# An antibody Fv at the surface of a ferredoxin

The target is a ferredoxin from Oceanidesulfovibrio.

Target sequence: MSKKRVSFSPGGCKMCEACVSLAPECFEIDQDTGMLMQKIEYVDEDLARELCAYCPEDCIEMEDVVEE

Starting Fv: VH: QVQLVETGGGLVQPGGSLRLSCEASEITFSEYVMTWVRQAPGKGLEWVSLISPDGWTLLSDSLKGRFTVSRDNSKNTMNLEMNSLRAGDTAVYYCARGLGGRFSAFDVWGQGTTVTVSS VL: AIQLTQSPSSLSASVGDRVTITCQATHDKVYILNWYQQKPGKAPKLLIYDITTLHTGVPSRFSGSGFGTTFTFTISSLQPEDIATYFCHQVYNRRNIFGPGTKVEIK

Folding the sequences together gives this model.
């Protein structure tokens, strides 16, 4: 499975927690701040596509990883 | 090998309530996203709801407030509680499982249970 | 409104014909696009997921392609057992959306 880079832009996030449910290894709610936190940015392509599809505010974007 | 069986369908009057159940034959039920999809007679597929392994739920916007999805992983079941039913809710209701735990592709489907809302 | 359209709504073709169905999205950020087959009286069956990936056990005569807003499902050589309705399926903005379906019949 190819890897994709996933970026998170917190400004529009509505805290729906979809990304935490889909990818708990990649996202969590910071207990101290109550804010969504991205832990990992390189994920399998199928997971990246689901993260983008399930985010209601387009806060998650995916891009190709260039491997040389 | 993996089977899903829906039960609980029947005839109900407008304004009534009904609870559908989906039972899985597989002990790894707790690892999968589950979904409800309905099909009105002669019509296409309409997504109803999904529920993640850890209980996070989504419902179709038009059904929010009337339907509730839940699961009991110890019994390998998912349920759909339907309230304030109306004629437009008449359909075959399918449960389905996410391929490899995905939220977006459903590879195992039950045979469906029929709900008829009629006065 | 987020919608999918399919064309044609129905078609009739001979055994051995190439059949093509188009699914059109209303926006250009389509990350998830799948195809299901539904035979009369049966539950849907997943054929293709993530635009092009054949699900395990699906015959190689089925294929999917597309990008942007337009996606194509193809049966390279129609068989009698392919009589069914075919649905595309998208996930966008946490909504699962199915196309209206394309009914395929044999002449």
């Amino acid at each position: 499975m190819s890897k994709k880079r996933v970026s998170f832009s917190p400004g529009g996030c509505k805290m729906c927690e979809a990304c935490v449910s889909l990818a708990p290894e990649c996202f969590e709610i910071d207990q101290d701040t109550g804010m969504l936190m991205q832990k990992i940015e390189y994920v399998d392509e199928d997971l990246a596509r689901e993260l983008c599809a399930y985010c209601p505010e387009d806060c998650i974007e995916m891009e190709d990883v260039v491997e040389e | 090998q993996v089977q899903l069986v829906e039960t609980g369908g029947g005839l109900v009057q407008p304004g009534g309530s009904l609870r559908l159940s989906c039972e899985a034959s597989e002990i790894t039920f707790s690892e999968y996203v589950m979904t409800w999809v309905r099909q009105a007679p002669g019509k296409g597929l309409e997504w109803v709801s999904l529920i993640s392994p850890d209980g996070w739920t989504l419902l179709s916007d038009s059904l929010k407030g009337r339907f509730t999805v839940s699961r009991d992983n110890s019994k390998n079941t998912m349920n759909l509680e339907m309230n304030s039913l109306r004629a437009g809710d008449t359909a075959v209701y399918y449960c389905a499982r996410g391929l490899g735990g995905r939220f977006s592709a459903f590879d195992v489907w039950g045979q469906g249970t029929t709900v008829t809302v009629s006065s | 409104a987020i919608q999918l359209t399919q064309s044609p709504s129905s078609l009739s073709a001979s055994v051995g014909d190439r059949v093509t169905i188009t699914c059109q999205a209303t926006h250009d950020k389509v990350y998830i696009l799948n195809w299901y087959q539904q035979k009369p009286g049966k539950a849907p069956k997943l054929l293709i997921y993530d635009i092009t990936t054949l699900h395990t056990g699906v015959p190689s005569r089925f294929s999917g392609s597309g990008f942007g807003t337009t996606f194509t499902f193809t049966i390279s050589s129609l068989q009698p057992e392919d009589i069914a309705t075919y649905f595309c399926h998208q996930v966008y903005n946490r909504r699962n959306i199915f196309g209206p379906g394309t009914k395929v019949e044999i002449k």

Nothing here has been made or assayed: all structures and binding effects are predictions. H: and L: mark the binder's heavy and light chains, each numbered sequentially, and unprefixed residues belong to the target.

The starting design sits across two helices. CDR-H2 meets Ala18 and Ser21, while CDR-H3 reaches Leu22, Asp46 and Glu50. CDR-L1 lies against Arg49, and CDR-L3 follows Ala53 toward Pro56. Both chains surround Tyr54. Each mutant is compared with the baseline, the best design so far.

## 1. H:p.Arg102His and H:p.Ser104Arg

H:Arg102 forms a salt bridge with Asp46 and packs against Glu50, which H:Ser104 hydrogen-bonds through both backbone and side chain. Predicted affinity decreases with this pair. No reliable pose emerges, but histidine would likely weaken the charge pairing, and arginine may crowd the serine's space.

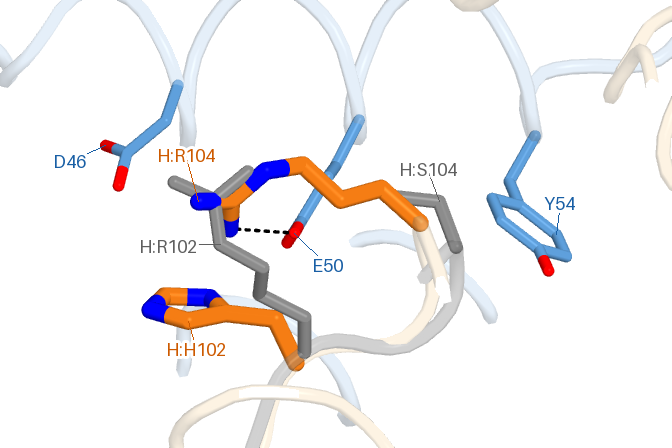
H:p.Arg102His and H:p.Ser104Arg near Asp46, Glu50 and Tyr54, with old side chains gray, new ones orange and target residues blue. Only one of the repeated predictions is pictured each time, with dashes for its possible hydrogen bonds; the text goes by what most predictions agree on, which may be fewer bonds.

## 2. L:p.Tyr92Val and L:p.Asn93Arg

L:Tyr92 grazes Ala53 and Asp58, while L:Asn93 shares a backbone hydrogen bond with Ala53 and rests on Pro56. The mutant is predicted to bind better and becomes the baseline. L:Val92 makes little contact, whereas L:Arg93 keeps the Ala53 bond, adds one to the Pro56 backbone and forms a salt bridge with Asp58. Charge pairing is a plausible cause, though neither mutation is tested alone.

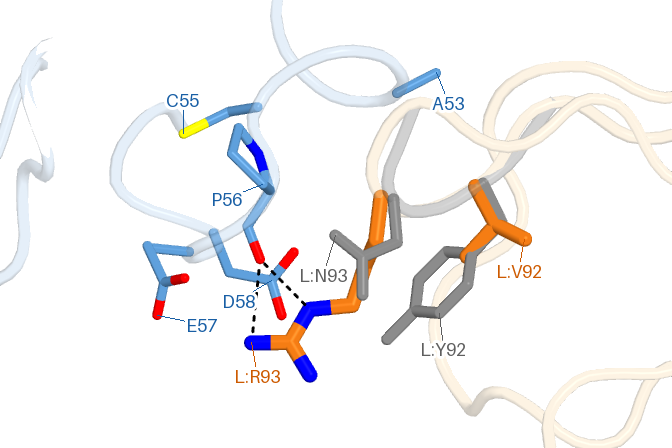
L:p.Tyr92Val and L:p.Asn93Arg beside Ala53, Pro56 and Asp58.

## 3. H:p.Trp56Val and L:p.Arg94Ile

H:Trp56 covers Ala18 and Ser21. L:Arg94 bonds to the Ala53 backbone and lies against Tyr54 and Pro56. The calculation strongly disfavors this combination and cannot place it with confidence. Valine offers far less surface than tryptophan, and branched isoleucine may fit poorly, so either could be responsible.

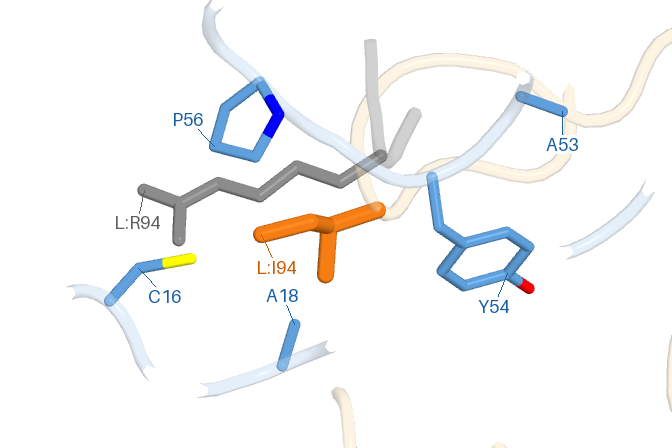
L:p.Arg94Ile with Ala53, Tyr54 and Pro56.

## 4. H:p.Trp56Asn

Here only the tryptophan over Ala18 and Ser21 changes. Predicted affinity decreases sharply. The pose is uncertain, but since both smaller replacements accompany large losses, this helix probably needs the broad ring against it.

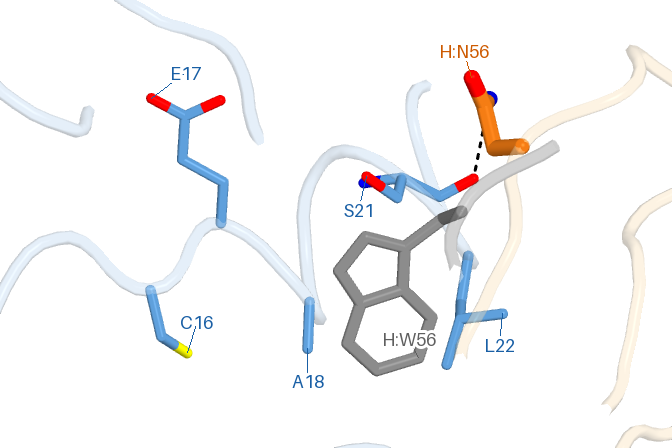
H:p.Trp56Asn facing Cys16, Ala18 and Ser21.

## 5. L:p.Arg94Asn

L:Arg94 packs against Tyr54 and Pro56, and its backbone bonds to Ala53. With asparagine the modelled interface improves, and the mutation is carried forward. L:Asn94 keeps the same partners, while H:Leu50 loses touch with Tyr54. These contacts do not explain the gain, though they suggest that a positive charge is unnecessary here.

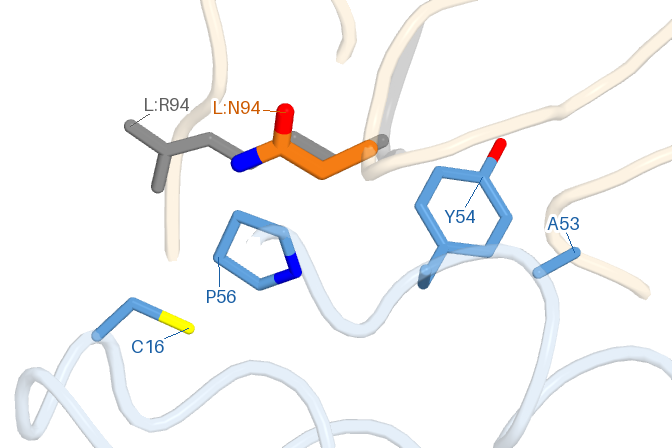
L:p.Arg94Asn next to Ala53, Tyr54 and Pro56.

## 6. H:p.Arg102Tyr and H:p.Ser104Tyr

H:Arg102 pairs with Asp46, and both it and H:Ser104 contact Glu50. The double mutant is predicted to bind much worse. Without a dependable pose, we can only infer that losing the charge, forcing a ring into the serine's place, or both, disrupts the fit.

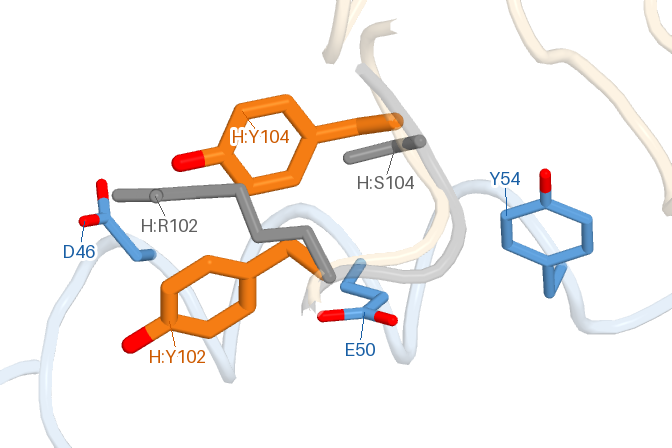
H:p.Arg102Tyr and H:p.Ser104Tyr by Asp46, Glu50 and Tyr54.

## 7. L:p.Val91Tyr and L:p.Asn94Ile

L:Val91 nestles against Ala53 and Tyr54, while L:Asn94 contacts both of these and Pro56. The modelled interface deteriorates severely, leaving no trustworthy arrangement. Tyrosine may be too large for the valine's space. L:Ile94 appears in another heavy loss, but again with a second mutation, so its share is unknown.

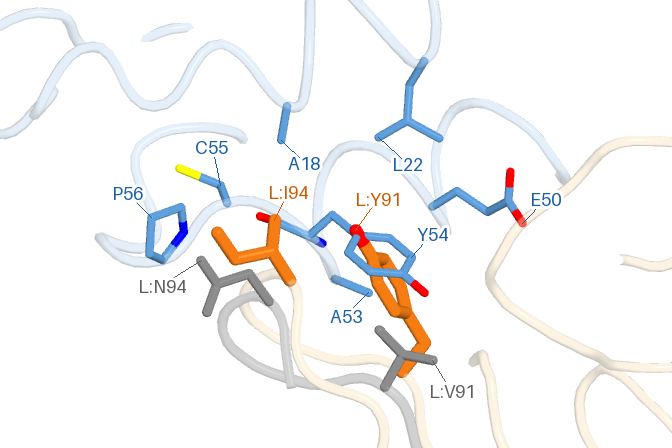
L:p.Val91Tyr and L:p.Asn94Ile laid onto the baseline's pose near Ala53, Tyr54 and Pro56.

## 8. L:p.Ile32Tyr

L:Ile32 leans on Arg49 and Glu50. Tyrosine is heavily disfavored by the calculation. It adds packing on Ala53 and a hydrogen bond to the Glu50 backbone, and L:Asp50 pairs with Arg49. However, hydrogen bonds vanish between H:Ser52 and Ser21, H:Trp56 and Cys16, and the H:Ser104 backbone and Glu50. The larger ring seems to gain local contacts by shifting the heavy chain's fit.

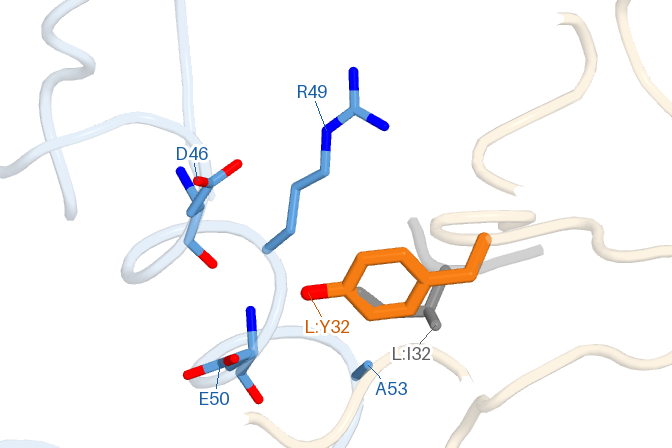
L:p.Ile32Tyr against Arg49, Glu50 and Ala53.

## 9. H:p.Arg102Trp and L:p.Asp50Tyr

H:Arg102 holds its salt bridge to Asp46, a residue L:Asp50 only brushes. A large decrease in predicted affinity follows. H:Trp102 packs on Asp46, Leu47 and Glu50, L:Tyr50 reaches Met1, Asp46 and Arg49, and L:Arg93 gains a salt bridge with Glu57. Aromatic bulk may be a poor substitute for charge on this acidic patch, although the two mutations cannot be separated.

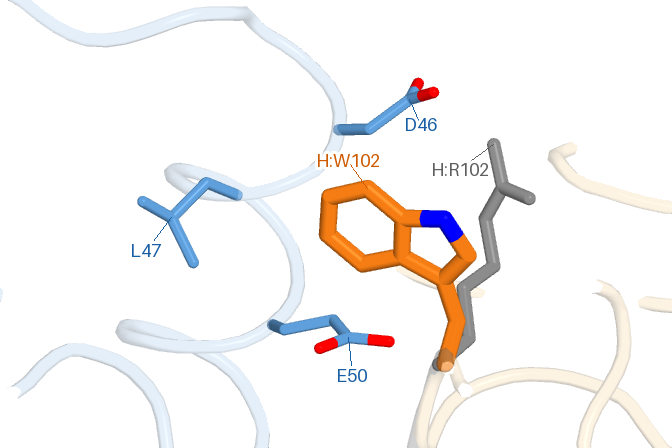
H:p.Arg102Trp alongside Asp46, Leu47 and Glu50.

## 10. H:p.Arg102Tyr and L:p.Tyr31Phe

H:Arg102 contacts Asp46 and Glu50. L:Tyr31 spreads over Arg49, Cys52, Ala53 and Met62, with a backbone hydrogen bond to Arg49. This mutant is predicted to bind worse. L:Phe31 preserves those contacts, but H:Tyr102 trades the salt bridge for a hydrogen bond, and L:Asp50 now sits near the like-charged Asp46. The missing positive charge is the likelier explanation.

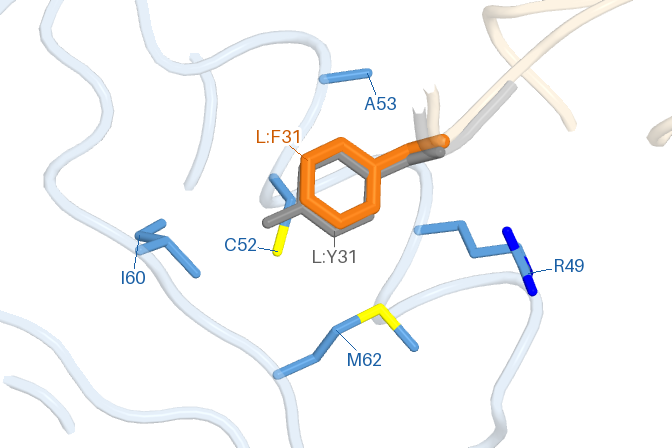
L:p.Tyr31Phe over Arg49, Cys52, Ala53 and Met62.

## 11. H:p.Phe103Gly and L:p.Tyr31Leu

H:Phe103 packs on Leu22 and Tyr54, and L:Tyr31 covers the patch from Arg49 to Met62. The modelled interface deteriorates markedly. H:Gly103 retains only backbone hydrogen bonds, to Glu50 and Tyr54. L:Leu31 loses Ala53, Met62 and its bond to Arg49, and H:Ser104 no longer bonds to Glu50. Removing both rings probably leaves too much nonpolar surface uncovered.

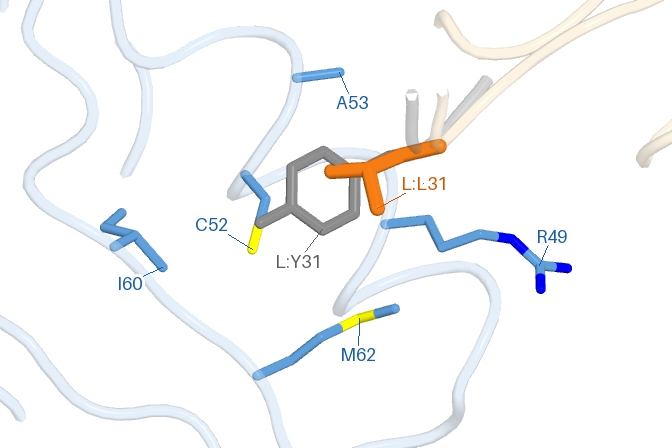
L:p.Tyr31Leu near Arg49, Cys52, Ala53 and Met62.

## 12. H:p.Gly101Arg and H:p.Ala105Val

Neither H:Gly101 nor H:Ala105 contacts the target consistently. Predicted affinity increases, making this the new baseline. H:Arg101 forms a salt bridge with Glu25 and hydrogen-bonds the Leu22 backbone, while H:Val105 just skims Glu50. H:Arg102 also gains a salt bridge with Glu50, and H:Leu50 returns to Tyr54. Reaching another acidic residue plausibly helps, though valine could contribute by shaping the loop.

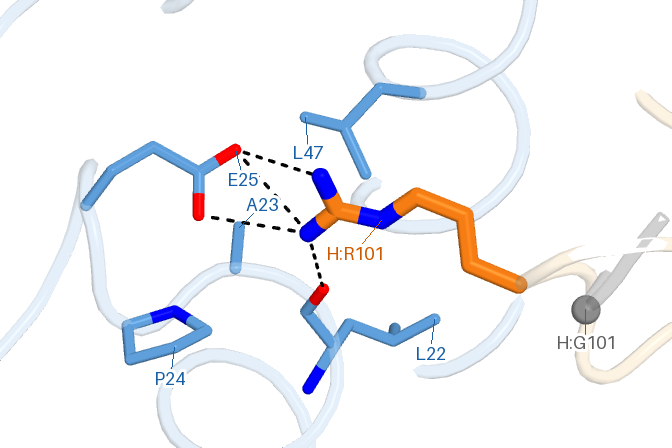
H:p.Gly101Arg beside Leu22 and Glu25.

## 13. H:p.Ser52Thr and H:p.Asp54Gly

H:Ser52 and H:Asp54 each hydrogen-bond Ser21. Predicted affinity is essentially unchanged, and the baseline stays. H:Thr52 scarcely reaches Ser21, H:Gly54 has no lasting contact, and L:Asp50 picks up packing on Arg49. The lost bonds may be worth little because water can replace them.

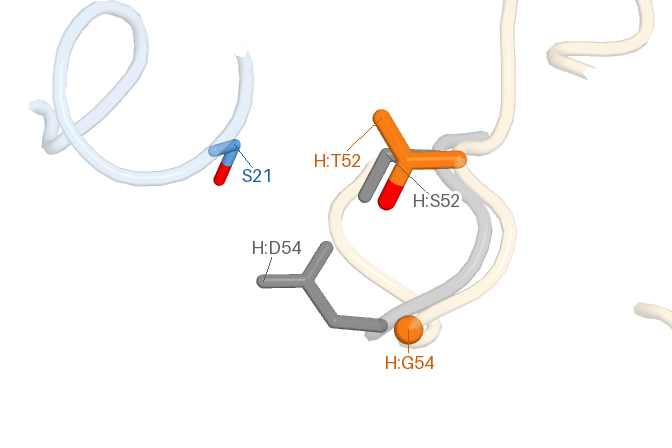
H:p.Ser52Thr and H:p.Asp54Gly around Ser21.

## 14. H:p.Phe103Gly

H:Phe103 now lies against Ser21, Leu22 and Tyr54, with backbone bonds to Glu50 and Tyr54. On its own, glycine is disfavored by the calculation. Only the Glu50 bond survives at this position, and CDR-H2 loses contacts with Ser21 and Tyr54. H:Arg101 gains packing on Leu22 and Leu47, but apparently cannot replace a ring that bridges the two helices.

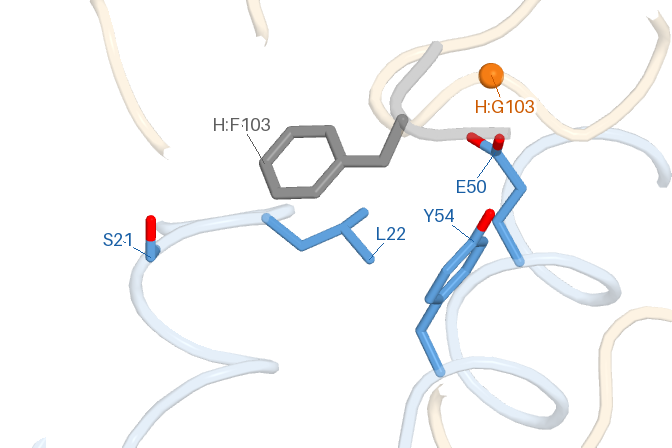
H:p.Phe103Gly among Ser21, Leu22, Glu50 and Tyr54.

## 15. H:p.Arg102Glu

In this baseline, H:Arg102 packs against Glu50 and forms a salt bridge with it. Reversing the charge decreases predicted affinity. H:Glu102 sits close to Asp46 and Glu50, and L:Asp50 also approaches Asp46. Repulsion among these carboxylates is the probable reason, consistent with the losses in every mutant lacking this arginine.

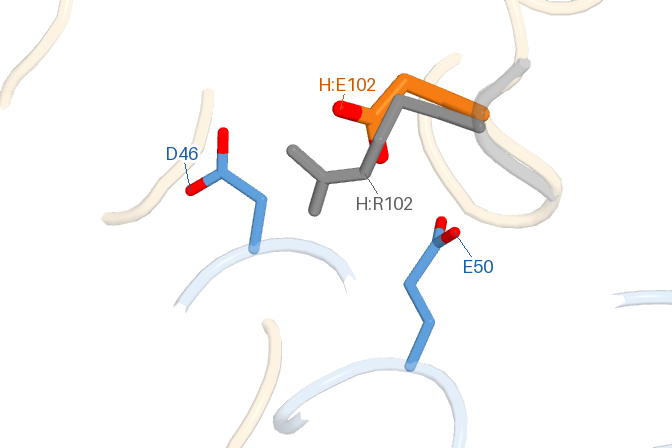
H:p.Arg102Glu facing Asp46 and Glu50.

## The resulting design

The best design is mutant 12, which carries H:p.Gly101Arg, H:p.Ala105Val, L:p.Tyr92Val, L:p.Asn93Arg and L:p.Arg94Asn. It is predicted to bind much better than the start, with moderate confidence in the modelled interface.

Final Fv: VH: QVQLVETGGGLVQPGGSLRLSCEASEITFSEYVMTWVRQAPGKGLEWVSLISPDGWTLLSDSLKGRFTVSRDNSKNTMNLEMNSLRAGDTAVYYCARGLGRRFSVFDVWGQGTTVTVSS VL: AIQLTQSPSSLSASVGDRVTITCQATHDKVYILNWYQQKPGKAPKLLIYDITTLHTGVPSRFSGSGFGTTFTFTISSLQPEDIATYFCHQVVRNRNIFGPGTKVEIK

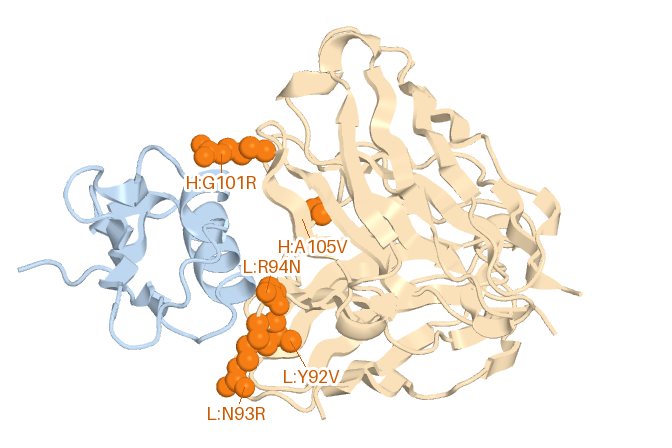
The whole final complex, with the target pale blue, the binder pale orange and side chains that differ from the start as orange spheres.

## What this target wants

The predictions favor aromatic rings on the target's nonpolar patches: H:Trp56 on Ala18 and Ser21, H:Phe103 between Leu22 and Tyr54, and probably a ring at L:31 over Cys52, Ala53 and Met62. They also favor positive charges facing its acidic residues, with H:Arg102 at Asp46 and Glu50, H:Arg101 at Glu25 and L:Arg93 at Asp58, although the last two are tested only alongside other mutations.

Compact side chains appear to suit the close contacts along the helix bearing Glu50, Ala53 and Tyr54: L:Ile32, L:Asn94 and, less certainly, H:Ser104 and L:Val91. The hydrogen bonds from H:Ser52 and H:Asp54 look dispensable. The calculations argue against shrinking the aromatic anchors, placing a negative charge at H:102, or adding bulk at L:32, even when that bulk makes new contacts.